Designing a nanobody against human Obscurin-like protein 1

The target is an Ig-like domain of human Obscurin-like protein 1.

Target sequence: PPVRIIYPRDEVTLIAVTLECVVLMCELSREDAPVRWYKDGLEVEESEALVLERDGPRCRLVLPAAQPEDGGEFVCDAGDDSAFFTVTVT

Starting nanobody, numbered sequentially along its chain: QGQLVESGGGLVQPGGSLRLSCADAGDKFSRYEFAWYRQAPGKERELVARISSKGDTDYADFVKGRFTISRDNAKSTLYLQMNSLKPEDTAMYYCARGVGSSDYYPYWGQGTRVTVSA

Predicted starting complex, target first:
């Protein structure tokens, strides 16, 4: 059966302040189903500035100290379903 | 997993028309961007047209007004209306789905064949 993203179901818009910790989270219909995260259409790379975490069905992309250039359109893509986030860092 | 299904290909004479369709089984069609690509025998795959989630379109130079990409969000279907077909349009045509605002299309259909010959 297809993997669904239980949360969020609608596009998420986030406005953050520089240096704030930003967390994007998806909950999947299945534990351990793989996801890929994208920023502005490119698959993200983990770094000290962008951390990917997984806890069962919950997938997180963390910006521990957000900078203005970290803003953009993010997608959590499970193949069969996707969740969309717009992040602005001021 | 193949959620994209193309249809509408076939054999047509030069000057003819075809309408290609691509159905996306997912429930977030309106949020994705899509493109049509084609690949002729012995050639590299090339962009034909693309359409954003907001309906903005862009076409390859060789299209020259002959093809129109469109989307019907209510029916979760992407279209390519192909008019004034030429033998050089003979190719396998693929729909592709993007996951963001860039020109990156990681998901593809199986393709539908278009043959233009007398």
């Amino acid at each position: 059966p297809p993997v669904r993203i239980i949360y969020p179901r609608d596009e998420v818009t986030l406005i953050a302040v520089t240096l704030e910790c930003v967390v994007l989270m998806c909950e999947l219909s299945r534990e351990d189903a793989p996801v890929r995260w994208y920023k502005d259409g490119l698959e993200v790379e983990e770094s000290e500035a962008l951390v990917l975490e997984r806890d069962g069905p919950r997938c997180r992309l963390v910006l521990p100290a957000a900078q203005p250039e970290d803003g953009g359109e993010f997608v959590c893509d499970a193949g069969d379903d996707s969740a969309f986030f717009t992040v602005t860092v001021t | 997993q193949g959620q994209l299904v193309e249809s509408g290909g076939g054999l047509v004479q030069p000057g003819g028309s075809l309408r290609l369709s691509c159905a996306d089984a997912g429930d977030k069609f309106s949020r994705y961007e899509f493109a049509w690509y084609r690949q002729a025998p012995g050639k590299e795959r090339e962009l034909v047209a693309r359409i954003s989630s907001k309906g903005d379109t862009d076409y390859a130079d060789f299209v020259k007004g002959r093809f129109t990409i469109s989307r019907d969000n209510a029916k979760s279907t992407l279209y390519l209306q192909m008019n004034s077909l030429k033998p050089e349009d003979t190719a396998m045509y693929y729909c592709a789905r993007g996951v963001g605002s860039s020109d990156y299309y990681p998901y593809w259909g199986q393709g539908t064949r278009v043959t233009v010959s007398a």

All structures and binding effects described here are inferred by computation, not observed in experiments.

Problem 1. The reference is the best design so far, initially the starting nanobody. How does it respond to S101->H in CDR3?

Solution. The variant probably underperforms in silico and is dropped. S101 only grazes target loop residues D40 and G41, and with histidine the binder cannot be placed reliably. The larger side chain may fit poorly beside that loop.

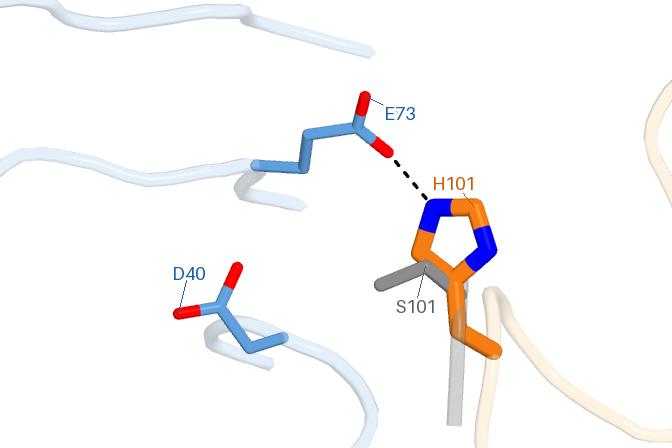
S101->H with target D40 and E73, showing the old side chain in gray, the new one in orange and target residues in blue. Throughout, dashed lines are the polar contacts of just the one model drawn; only those that persist from model to model count as bonds in the text.

Problem 2. What follows from S30->G in CDR1, S52->D and S53->K in CDR2, and Y104->E in CDR3?

Solution. This design outperforms the reference in silico and replaces it. K53 forms a salt bridge with target E73, where serine had no stable contact. Position 104 stops packing against target Y38, while 30 and 52 remain unengaged. Binder Y107 also gains a hydrogen bond to target D80. The new charge pair plausibly helps, but no substitution is tested alone.

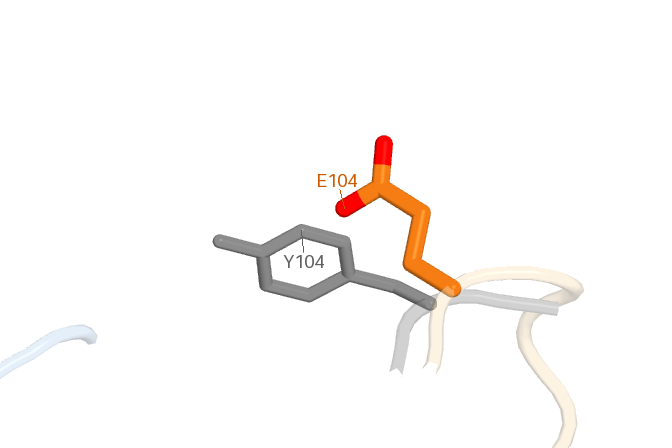
Y104->E, with the old binder overlaid on the new pose.

Problem 3. How do G30->Y, K53->Y, V99->R and S102->A, spanning all three CDRs, fare together?

Solution. A far weaker binder is expected, so the reference stays. No dependable pose emerges. The set removes the lysine that pairs with target E73 and puts a long, charged side chain where V99 nestles against target Y38, V75 and D77. Either could be costly.

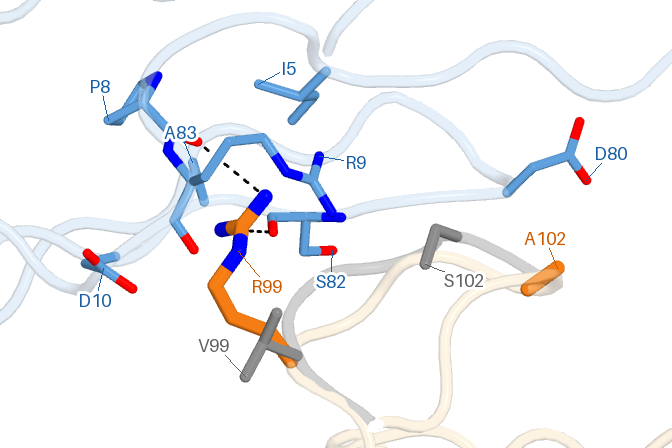
V99->R and S102->A, with the old binder overlaid on the new pose and target residues including R9, D80 and S82.

Problem 4. What does D56->S in CDR2 do?

Solution. It performs about equally in silico and is not kept. Neither residue holds a target contact, which fits the outcome, although binder S102 gains a backbone hydrogen bond with target G41.

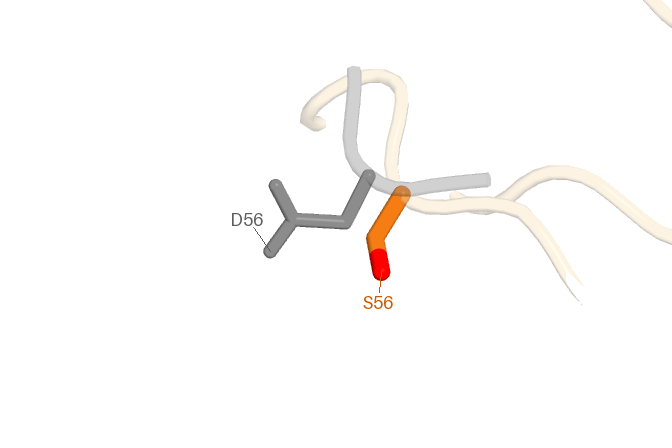
The binder around D56->S.

Problem 5. What is the effect of V99->A in CDR3?

Solution. The design underperforms in silico and is set aside. Alanine still touches target Y38 and D77 but no longer reaches V75. The pose shifts: binder D27 trades its salt bridge with target R9 for one with R4, and binder K28 leaves target F84. Valine's branched side chain seems to help seat the binder on this largely hydrophobic patch.

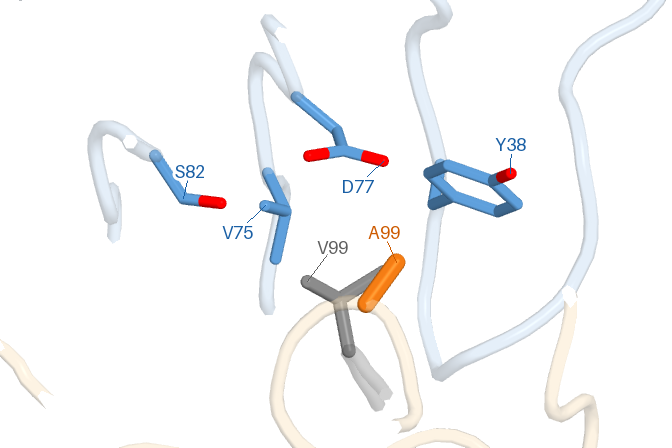
V99->A with target Y38, V75, D77 and S82.

Problem 6. What happens with K53->S and K54->D in CDR2, plus S102->A and E104->Y in CDR3?

Solution. The result is expected to be a weaker binder, and the reference stands. The bridge from 53 to target E73 disappears, 54 stays unengaged, and 102 loses its light touch on target G41. Y104 lies against target Y38 and hydrogen-bonds to R36, while binder R31 picks up target E73. These gains apparently fail to offset the losses.

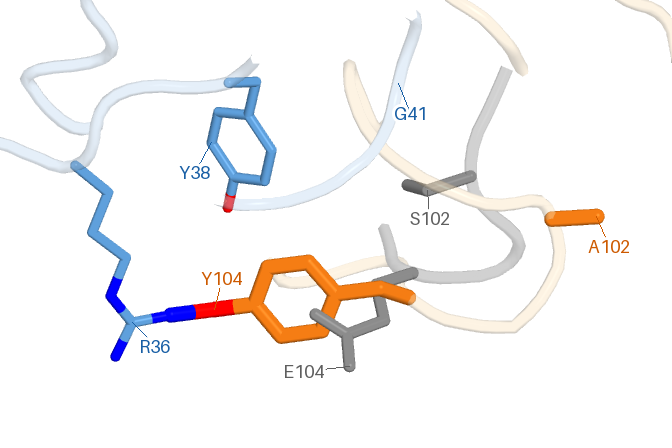
E104->Y and S102->A with target R36, Y38 and G41.

Problem 7. How does D52->N in CDR2 fare alongside V99->I, S102->G and Y105->F in CDR3?

Solution. Predicted binding is about unchanged, and the set is not adopted. Isoleucine keeps valine's packing partners, position 102 still brushes target G41, and 52 and 105 make no lasting contact. A level result can conceal substitutions that offset one another.

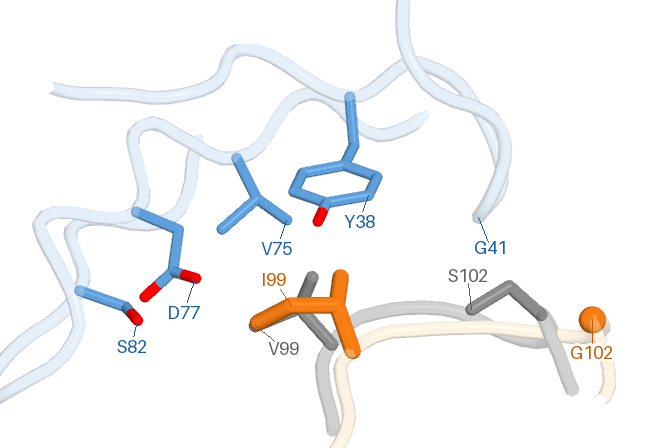
V99->I and S102->G with target Y38, G41, V75 and D77.

Problem 8. What comes of E33->H in CDR1?

Solution. It is expected to be a stronger binder and becomes the reference. Neither side chain engages the target steadily, though binder S101 gains a backbone hydrogen bond with target G41. Shedding a negative charge may suit this acid-rich site, but direct contacts do not explain the gain.

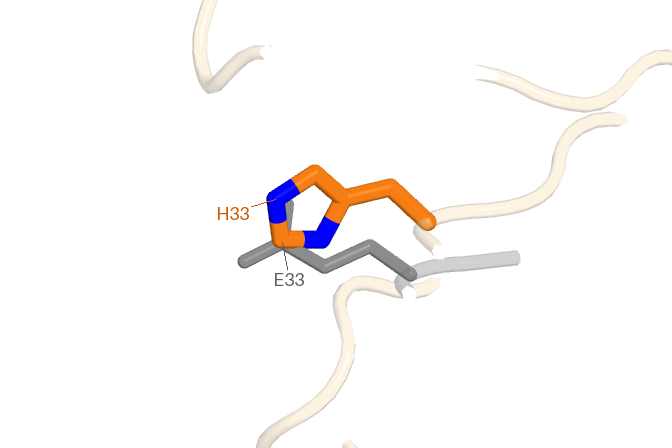
The binder around E33->H.

Problem 9. How does Y105->F in CDR3 do alone?

Solution. The variant outperforms in silico and is carried forward as the reference. Position 105 has no stable target contact with or without its hydroxyl, and binder Y32 loses its packing against target F84. The contacts leave this improvement unexplained.

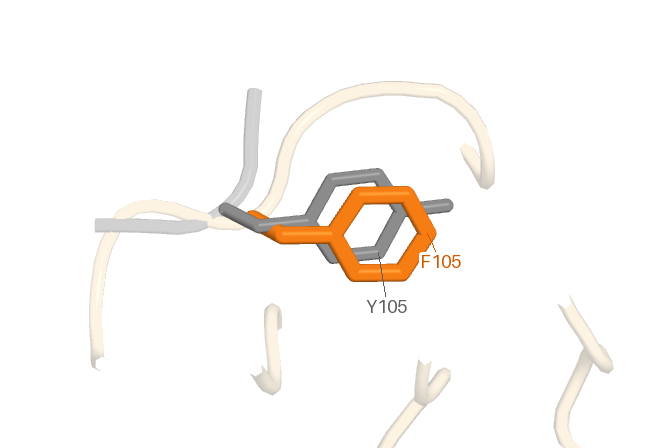
The binder around Y105->F.

Problem 10. What does V99->I in CDR3 do by itself?

Solution. It underperforms by a wide margin in silico, so valine stays. V99 now touches target Y38, V75, D77 and F84. Isoleucine misses F84, and binder Q3, R97 and Y107 each lose an interaction with target D80. The extra carbon may disturb the fit, though context matters: the same substitution is tolerated among different residues in step 7.

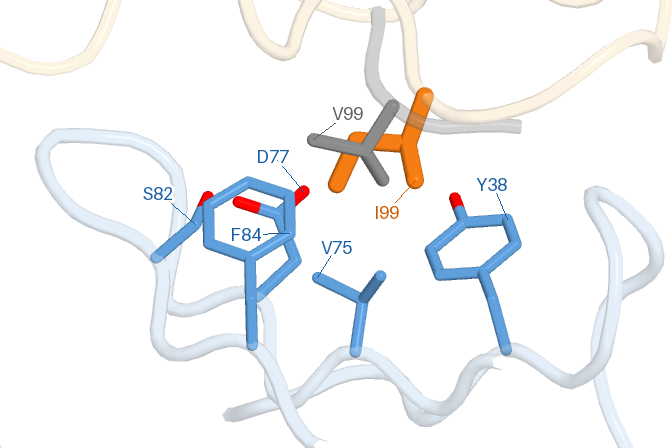
V99->I with target Y38, V75, D77 and F84.

Problem 11. Where does Y107->N in CDR3 lead?

Solution. A weaker binder is expected, and tyrosine is retained. Y107 rests against target G79 and D80 and hydrogen-bonds to D80. Asparagine instead bonds to the G79 backbone, and binder R97 loses its bond to the target D80 backbone. A small amide probably cannot cover this loop as the ring does.

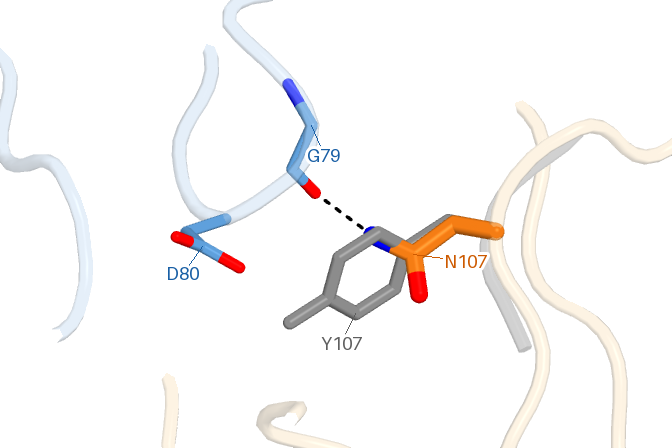
Y107->N with target G79 and D80.

Problem 12. How does S101->G in CDR3 compare?

Solution. It roughly matches the reference in silico and is not taken up. Both residues hydrogen-bond to target G41 backbone to backbone, an interaction that needs no side chain.

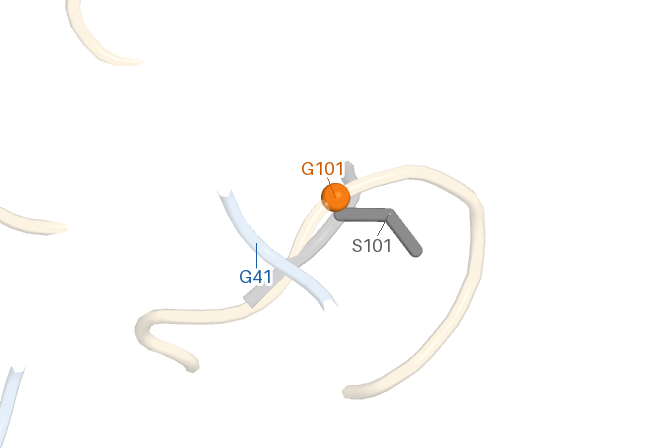
S101->G with target G41.

Problem 13. What results from K53->S and D56->S in CDR2 with D103->S and F105->Y in CDR3?

Solution. The combination underperforms in silico and is discarded. Position 53 loses its salt bridge to target E73, which again pairs with binder R31. The other substituted positions have no steady contacts before or after. Losing the lysine and undoing step 9 are both plausible causes.

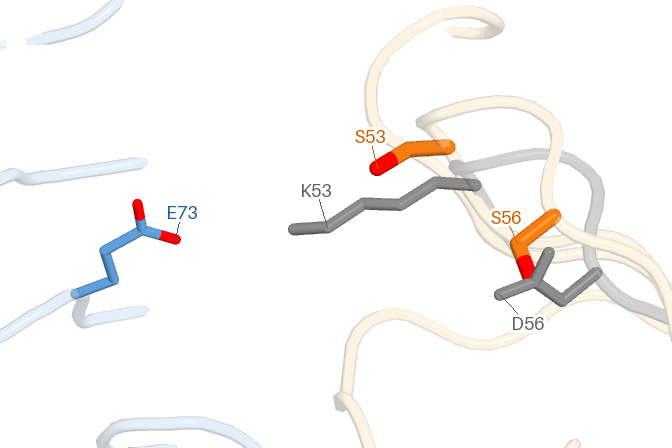
K53->S and D56->S with target E73.

Problem 14. What is the effect of R31->Y in CDR1?

Solution. This design is expected to be a weaker binder, so arginine remains. Tyrosine preserves packing against target F84 but replaces the salt bridge to target E11 with a hydrogen bond and packing. That suggests the positive charge itself is useful.

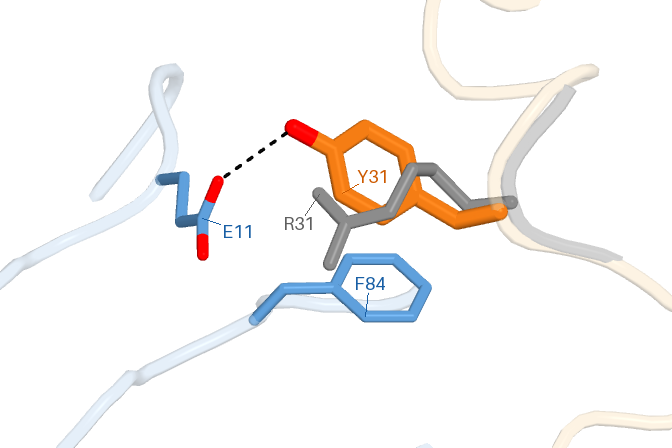
R31->Y with target E11 and F84.

Problem 15. How do H33->T, K53->Y, D56->S and V99->A, across the three CDRs, fare together?

Solution. They underperform heavily in silico and are rejected. The binder has no reliable pose, so its new contacts are unknown. It gives up both the lysine that pairs with target E73 and the valine that reaches target V75, but the cost cannot be divided among the substitutions.

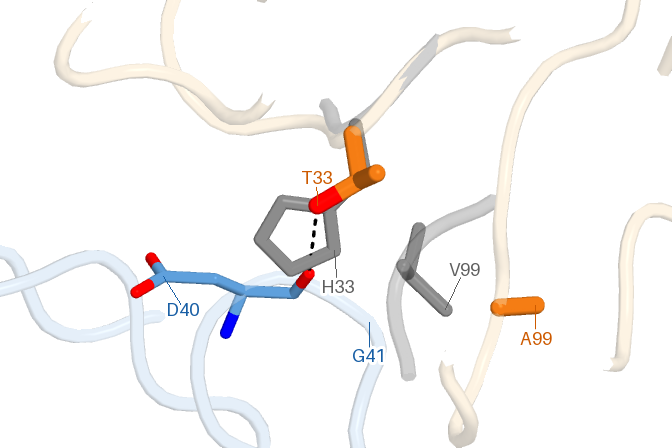
V99->A and H33->T with target D40 and G41, the old binder overlaid on the new pose.

Problem 16. What does G30->S in CDR1 do?

Solution. Expected binding is much the same, and glycine stays. Neither residue contacts the target steadily, although binder Q3 slips off target D80. This reversal suggests that position 30 contributes little to the gain in step 2.

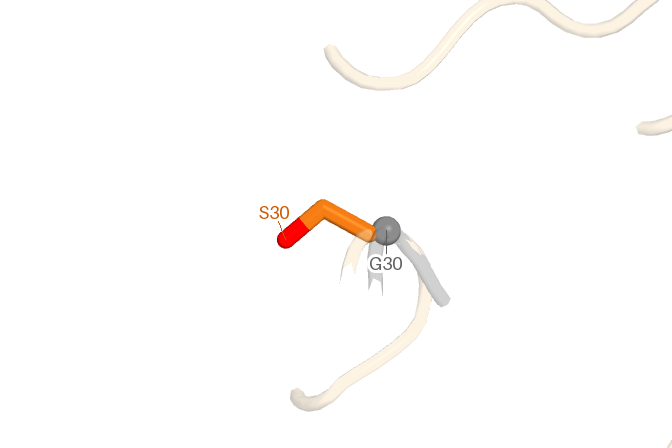
The binder around G30->S.

Problem 17. What follows from G30->S and H33->D in CDR1, D52->S in CDR2 and F105->Y in CDR3?

Solution. A much weaker binder is predicted, leaving the reference in place. None of these positions holds a target contact before or after. Elsewhere, despite some new contacts, binder Q3 and R97 lose target D80, and binder K28 loses target F84. An acid at 33 and tyrosine at 105 run against steps 8 and 9, so both may contribute indirectly.

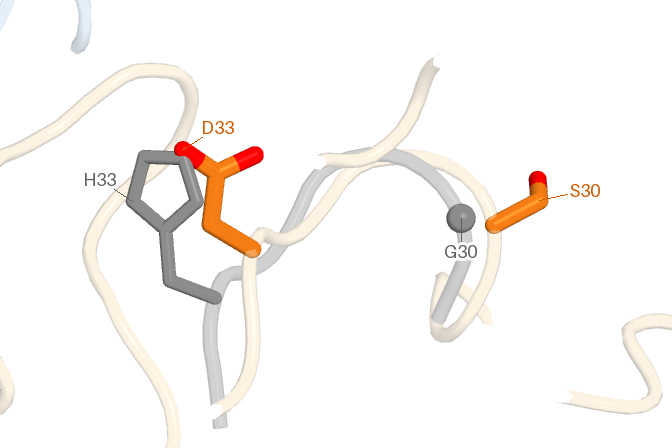
The binder around G30->S and H33->D.

Problem 18. How does Y32->F in CDR1 fare?

Solution. It underperforms sharply in silico and is not kept. Y32 touches and hydrogen-bonds to target S82, whereas the phenylalanine variant yields no trustworthy pose. Since only the hydroxyl is removed, that bond is probably an important anchor.

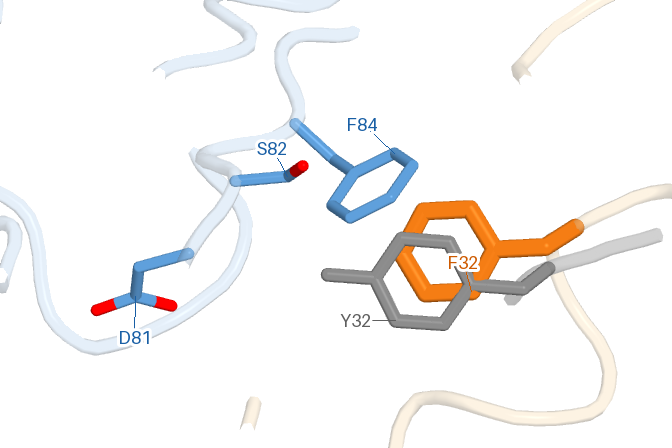
Y32->F with target D81, S82 and F84.

The best design overall comes from step 9 and carries S30->G, E33->H, S52->D, S53->K, Y104->E and Y105->F. It far outperforms the starting nanobody in silico, and its interface is predicted with moderate confidence.

Final sequence: QGQLVESGGGLVQPGGSLRLSCADAGDKFGRYHFAWYRQAPGKERELVARIDKKGDTDYADFVKGRFTISRDNAKSTLYLQMNSLKPEDTAMYYCARGVGSSDEFPYWGQGTRVTVSA

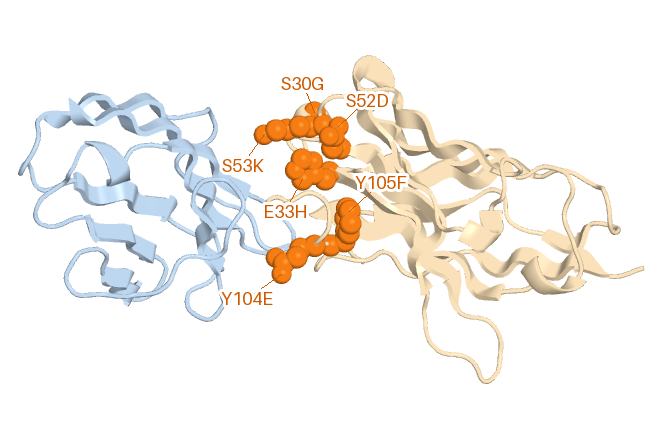
The final complex, with the target in pale blue, the binder in pale orange and side chains that differ from the start as orange spheres.

Against this target, the predictions favor a compact hydrophobic contact surrounded by charge pairs and hydrogen bonds. Binder V99 sits against target Y38, V75, D77 and F84. Positive side chains at binder 31 and 53 meet target E11 and E73, respectively. Tyrosine is favored at 32, apparently for its hydroxyl's bond to target S82, and at 107, where it covers target G79 and D80. A small residue at 101 allows a backbone bond to target G41. Binder D27 and K28 pair with target R9 and D81, and binder R97 holds the backbone of target G79 and D80, though no step tests these three.

The predictions also favor H33 and F105 in the binder, for reasons the contacts do not reveal. They argue against an acid at 33, shrinking or enlarging V99, removing the hydroxyl at 32 or the ring at 107, and neutralizing R31. Replacing K53 also looks unfavorable, although that evidence comes only from combined substitutions.